# Substitutions in a minibinder for the cation-independent mannose-6-phosphate receptor

The target is the fibronectin type-II domain of the human cation-independent mannose-6-phosphate receptor.

Target sequence: DGCTLTDEQLLYSFNLSSLSTSTFKVTRDSRTYSVGVCTFAVGPEQGGCKDGGVCLLSGTKGASFGRLQSMKLDYRHQDEAVVLSYVNGDRCPPETDDGVPCVFPFIFNGKSYEECIIESRAKLWCSTTADYDRDHEWGFCRHSNSYRTSSIIFKCDEDEDIGRPQVFSEVRGCDVTFEWKTKVVCPP

Starting binder: GPPEFTIEEARDFWAKVSKEAAGMSREDQKAKFRADMLAEFPPYSILNEMTDDDWSDDFDYFERKFS

The predicted pose of the binder on its target:
Amino acid sequence: DGCTLTDEQLLYSFNLSSLSTSTFKVTRDSRTYSVGVCTFAVGPEQGGCKDGGVCLLSGTKGASFGRLQSMKLDYRHQDEAVVLSYVNGDRCPPETDDGVPCVFPFIFNGKSYEECIIESRAKLWCSTTADYDRDHEWGFCRHSNSYRTSSIIFKCDEDEDIGRPQVFSEVRGCDVTFEWKTKVVCPP
Amino acid sequence: GPPEFTIEEARDFWAKVSKEAAGMSREDQKAKFRADMLAEFPPYSILNEMTDDDWSDDFDYFERKFS
Repeated sequence: DGCTLTDEQLLYSFNLSSLSTSTFKVTRDSRTYSVGVCTFAVGPEQGGCKDGGVCLLSGTKGASFGRLQSMKLDYRHQDEAVVLSYVNGDRCPPETDDGVPCVFPFIFNGKSYEECIIESRAKLWCSTTADYDRDHEWGFCRHSNSYRTSSIIFKCDEDEDIGRPQVFSEVRGCDVTFEWKTKVVCPP
Repeated sequence: GPPEFTIEEARDFWAKVSKEAAGMSREDQKAKFRADMLAEFPPYSILNEMTDDDWSDDFDYFERKFS
């Protein structure tokens, strides 16, 4: 059973299957993620991310933050948390040659871009701020050899029913961690 | 300074490269794109420092943008 976790020290089996019947959308700073627990985060009609357990949505497109097939459940005794992780998502976004993260979206000549562009230069570049027209901070893009990942940290909360995920951290568009307070992971 | 390549020049460049590369494998099309770009800007050091993956990203962008 792929949506259960047995912990030998607690002598208890956590069953997250009740959370797998729907997906959960959560937004932070205008970025919307769809989160699946032991299930795909998006249906077949969503562009991109069709194998994803967590997806960043952008209109009809999406970026996978880890494949459902990579799902791993662990119990962290130090944090008293059930942790679900997904790995092998889409390639992480590029950084500039100097290791400074690209910022997406960014404004260039009054238009918004969500990727590195070629305009005015012979090599792909990006803004390192949200508004190139204002700040004129930029760099040439460097291909990333890292792949996106995600984690959901489930914490017991007897006062919640199923609860919902909230974004806990985001690292360079390459890793996202959610915290989810729920009665579902409370041991007896 | 970085090489300057207007959007119209980039479109014309892609049109020529893609026509000449018709029928080649994708790997060979990428190699031709790289060779033709380096011929266009031979002394510009940043292009000579690009990795194979960087060139692949630029190729994919041109294909997406100008096809």

Every structure and binding effect described here is computed, not measured.

## Trial 1: A35K, D53E, D58L

Problem: The template, meaning the best binder so far, is initially the starting design, which has no reliable docked position. What should we expect from A to K at position 35 (helix 2), with D to E at 53 and D to L at 58 (helix 4)?

Solution: Binding is expected to diminish. Docking stays too uncertain to explain why.

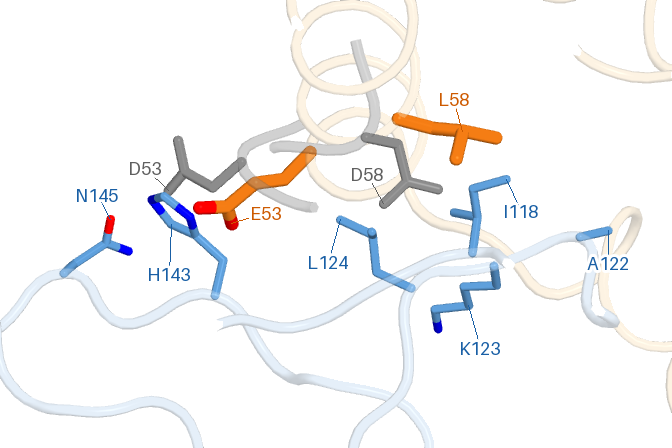
D58L and D53E, with old side chains gray, new ones orange and target residues, including L124 and H143, blue. In every panel, a dashed line is a polar contact in that particular model; the description keeps to bonds found in a majority of the models.

## Trial 2: P3K, A31K, I46V

Problem: Would P to K at position 3 (loop), A to K at 31 (helix 2) and I to V at 46 (helix 3) destabilise the complex?

Solution: Yes, it is likely destabilised, and no dependable contacts emerge.

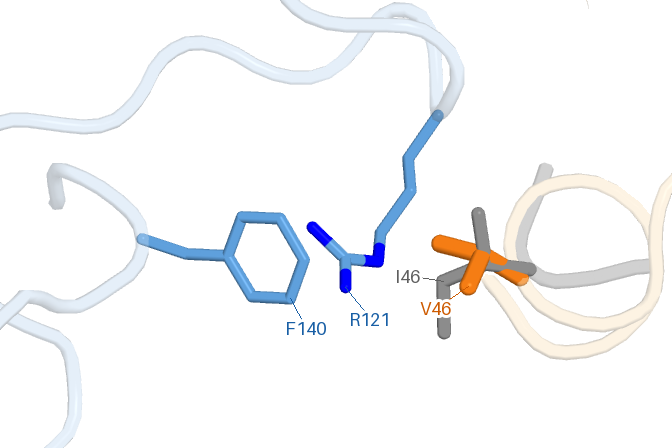
I46V near target R121 and F140, with the old binder overlaid on the new pose.

## Trial 3: E4N, D57V, D58W

Problem: Are E to N at position 4 (loop), D to V at 57 and D to W at 58 (both helix 4) likely to hurt the interaction?

Solution: Yes, they are predicted to hurt it. Removing three negative charges leaves the binder's placement unresolved.

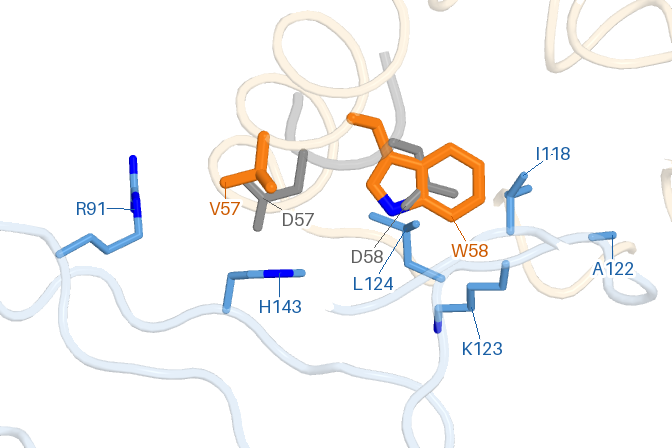
D58W and D57V near target L124 and H143.

## Trial 4: D53L, D58F, Y61M

Problem: What happens with D to L at position 53, D to F at 58 and Y to M at 61, all in helix 4?

Solution: Predicted binding weakens. The more hydrophobic helix finds no convincing site.

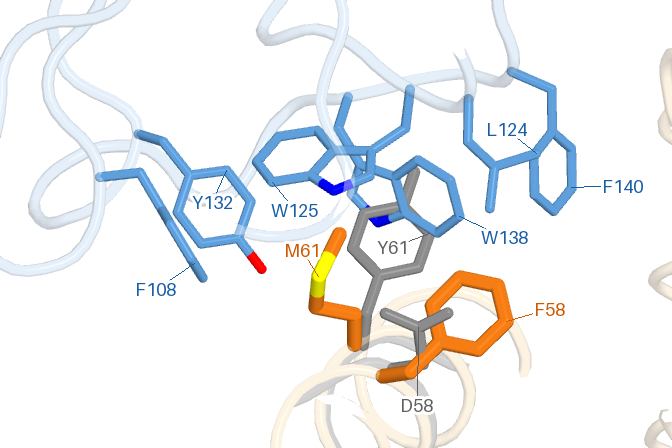
Y61M and D58F near target L124 and W125, with the old binder overlaid.

## Trial 5: P2K, I46Y, R64H

Problem: What is the expected effect of P to K at position 2 (loop), I to Y at 46 (helix 3) and R to H at 64 (helix 4)?

Solution: They are expected to diminish binding, with no trustworthy interface to suggest a cause.

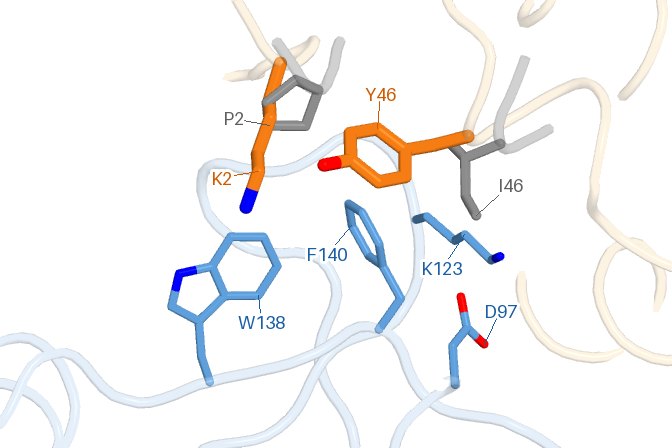
I46Y and P2K near target K123, W138 and F140.

## Trial 6: L38K, D58L, F62H

Problem: Would L to K at position 38 (helix 2), with D to L at 58 and F to H at 62 (helix 4), destabilise the complex?

Solution: Yes, the modelled complex is less stable, and its arrangement remains uncertain.

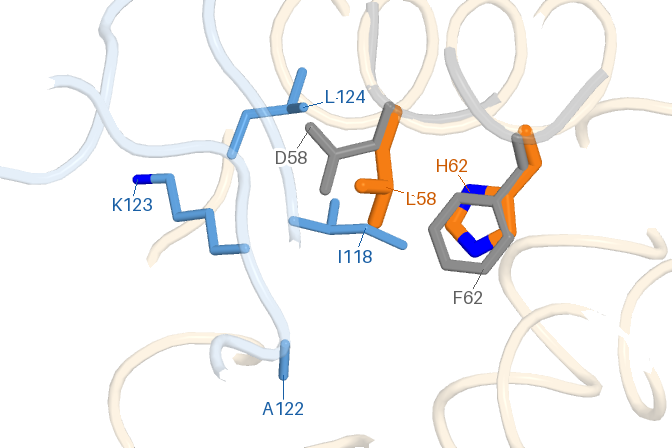
D58L and F62H near target I118 and L124.

## Trial 7: I46V, D60E

Problem: Are I to V at position 46 (helix 3) and D to E at 60 (helix 4) likely to hurt the interaction?

Solution: No, they are predicted to help, and this becomes the template. The binder now docks credibly, with V46 against target K123 and F140, while E60 makes no lasting contact. Valine may suit the aromatic ring and lysine's hydrocarbon stem, but it also appears in unsuccessful trial 2, so neither substitution earns sole credit.

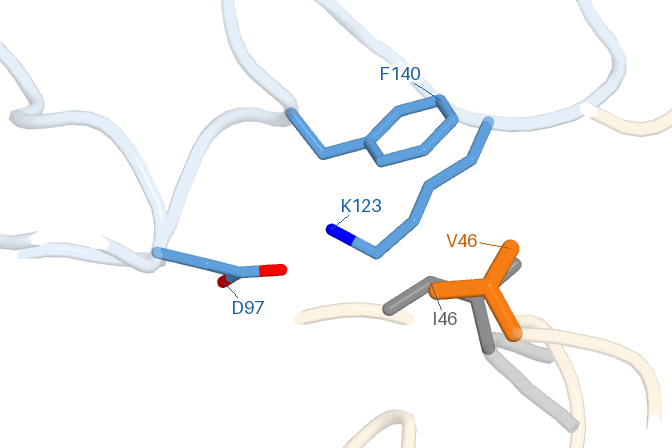
I46V near target D97, K123 and F140.

## Trial 8: E40R, Y44F, D53E

Problem: What happens with E to R at position 40 (helix 2), Y to F at 44 (loop) and D to E at 53 (helix 4)? Of these, only D53 consistently touches the target, at H143.

Solution: Predicted binding weakens. E53 keeps that contact and F44 reaches target A122, but binder P2 loses target W138 and F140, and binder L47 loses A122. Binder K65 also approaches target K111, so repulsion may contribute.

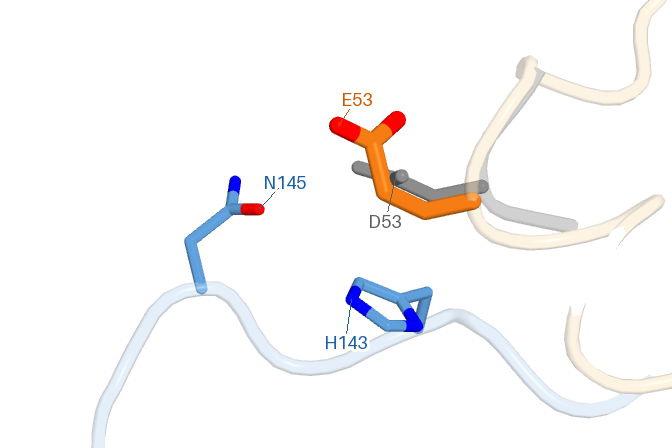
D53E near target H143 and N145.

## Trial 9: V17F, A39K, Y44F

Problem: What should we expect from V to F at position 17 (helix 1), A to K at 39 (helix 2) and Y to F at 44 (loop)? None of the old residues holds a target contact.

Solution: Binding is expected to strengthen, and all three enter the template. Only F44 meets the target, at A122. Elsewhere, binder F5 gains target I118 and S120, and binder D54 gains target K123, while binder P2 and F41 lose contacts. This repacking may explain the gain, since trial 8 shows that F44 is no guarantee.

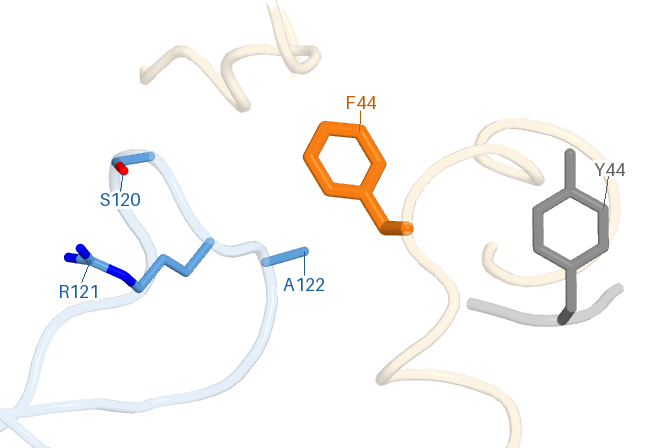
Y44F near target S120, R121 and A122, with the old binder overlaid.

## Trial 10: I7H, R64H, K65H

Problem: Binder I7 (helix 1) rests against target E119, while R64 and K65 (helix 4) form salt bridges with target E115. Would I to H at position 7, R to H at 64 and K to H at 65 destabilise the complex?

Solution: Yes, predicted stability falls sharply, and reliable docking disappears. Histidine is mostly uncharged at neutral pH, so lost salt bridges are a plausible cause, though replacing I7 may also matter.

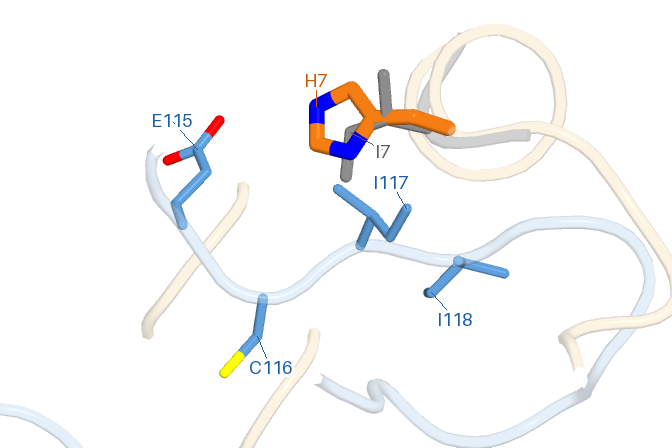
I7H near target E115 and I118, with the old binder overlaid.

## Trial 11: P3K, A31K, D58L

Problem: Binder P3 (loop) grazes target S120, A31 (helix 2) has no regular partner, and D58 (helix 4) hydrogen-bonds to the backbone of target L124. Are P to K at position 3, A to K at 31 and D to L at 58 likely to hurt?

Solution: Yes, they are predicted to hurt badly, leaving no dependable placement. Leucine's side chain cannot make that hydrogen bond, but its effect cannot be separated here from those of the lysines.

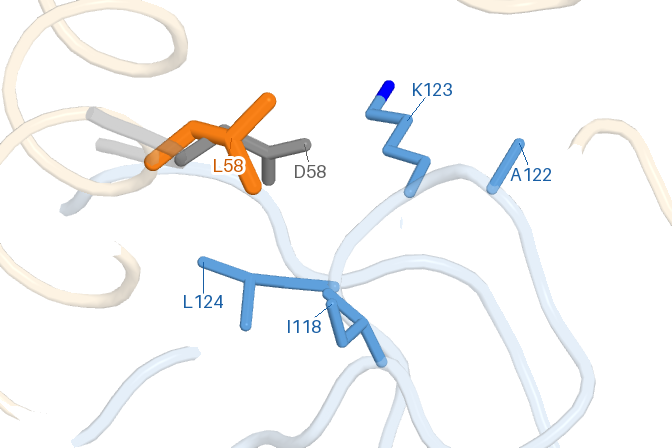
D58L near target I118 and L124.

## Trial 12: P3K, D58L, F62Y

Problem: What happens if P to K at position 3 and D to L at 58 come with F to Y at 62 (helix 4)? The old residues touch target S120, L124 and I118, respectively.

Solution: Predicted binding improves slightly, giving a new template. K3 has no steady partner, L58 lies against target L124, and Y62 keeps target I118. Binder I7 gains I118, while binder D54 stops packing against target K123.

Hydrophobic packing may compensate for the lost hydrogen bond. The contrast with trial 11 could reflect adding Y62, keeping A31, or both.

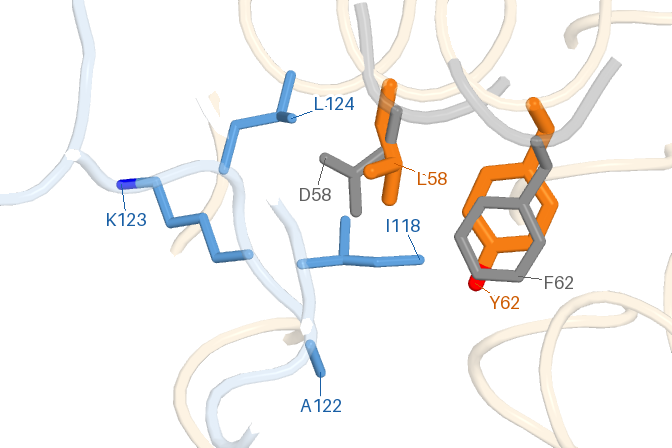
D58L and F62Y near target I118 and L124.

## Trial 13: E4S, V46E, L47W

Problem: Binder E4 (loop) brushes target S120. In helix 3, V46 contacts target K123 and F140, and L47 contacts target A122. What is the expected effect of E to S at position 4, V to E at 46 and L to W at 47?

Solution: Binding is expected to diminish. S4 makes no lasting contact, E46 keeps both partners and adds a backbone hydrogen bond to K123, and W47 spans A122 and K123. Binder E49 pairs with target R142 but nears the like-charged target D97. Binder F5 loses its hold on target I118 and S120, which may outweigh the gains.

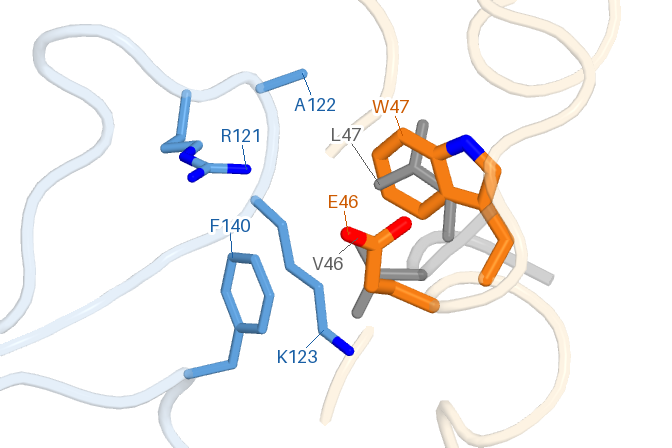
V46E and L47W near target A122, K123 and F140, with the old binder overlaid.

## Trial 14: A10D, D57H, L58I

Problem: Binder A10 (helix 1) grazes target I118. In helix 4, D57 hydrogen-bonds to target H143, and L58 rests on target L124. Would A to D at position 10, D to H at 57 and L to I at 58 destabilise the complex?

Solution: Yes, it is likely much less stable, and docking becomes uncertain. Possible causes are a charge beside hydrophobic I118, a disrupted bond to H143, or a poorer fit of β-branched isoleucine.

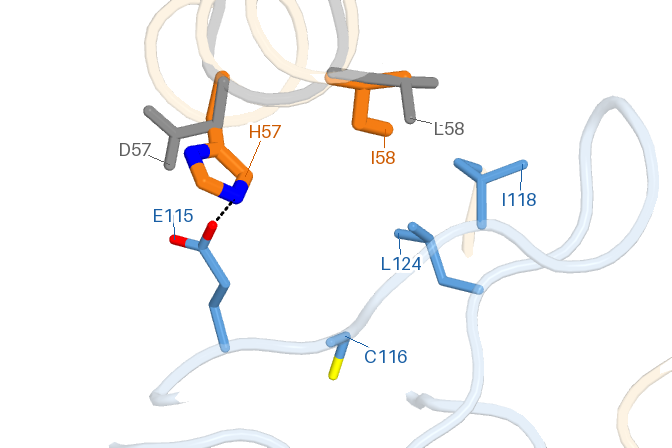
D57H and L58I near target I118 and L124, with the old binder overlaid.

## Trial 15: F17V, E60D, Y62F

Problem: Are F to V at position 17 (helix 1), with E to D at 60 and Y to F at 62 (helix 4), likely to hurt? Of these, only Y62 steadily touches the target, at I118.

Solution: Yes, these reversions are predicted to hurt greatly, and no credible placement survives. Contacts do not explain this well, since F62 also reaches I118 in an earlier template. As in trial 11, F62 may be a poor companion for L58, or F17 and E60 may support the binder's fold.

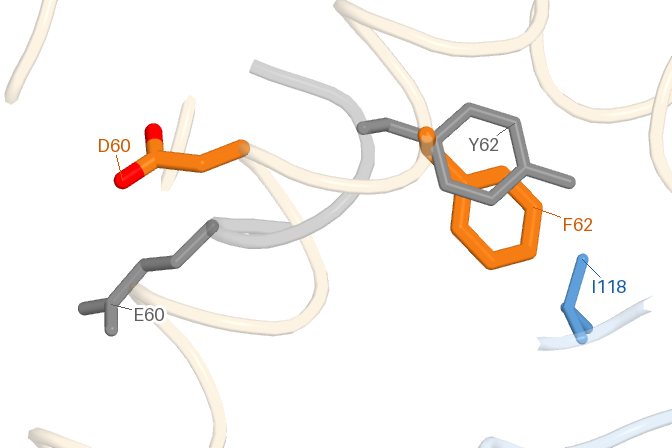
Y62F and E60D with target I118.

## The resulting design

The best design comes from trial 12: GPKEFTIEEARDFWAKFSKEAAGMSREDQKAKFRADMLKEFPPFSVLNEMTDDDWSDLFEYYERKFS

It carries the substitutions of trials 7, 9 and 12. Its predicted binding is far better than the starting design's, with moderate confidence in the interface.

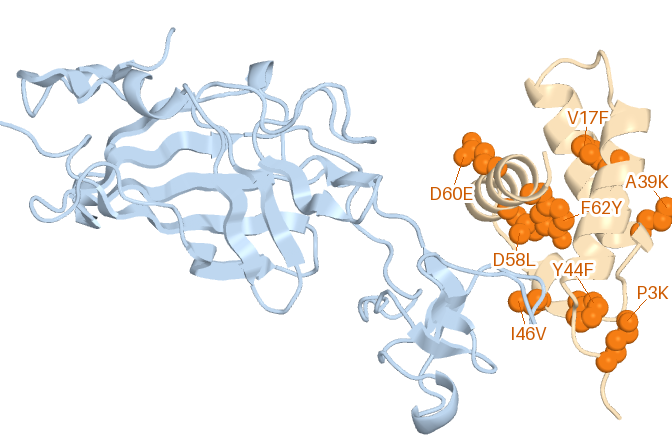
The final complex, with the target pale blue, the binder pale orange and substituted side chains as orange spheres.

## What this target wants

The predictions favor hydrophobic and aromatic side chains around the target loop from I117 to L124. Binder F5, I7, Y61 and Y62 gather on target I118, binder F5, F44 and L47 cover target A122, and binder L58 and Y61 meet target L124. Binder V46 and M50 lie against target K123, with V46 also reaching target F140.

Polar contacts complete the site. The backbone of binder F5 bonds to that of target S120, acidic binder D54 and D57 engage target K123 and H143 respectively, and basic binder R64 pairs with target E115.

The predictions disfavor removing the positive charges at binder positions 64 and 65, adding an acid at 10 or 46, dislodging F5, or reverting F17, E60 and Y62 together. Every trial combines substitutions, so these preferences remain inferences that depend on the surrounding sequence.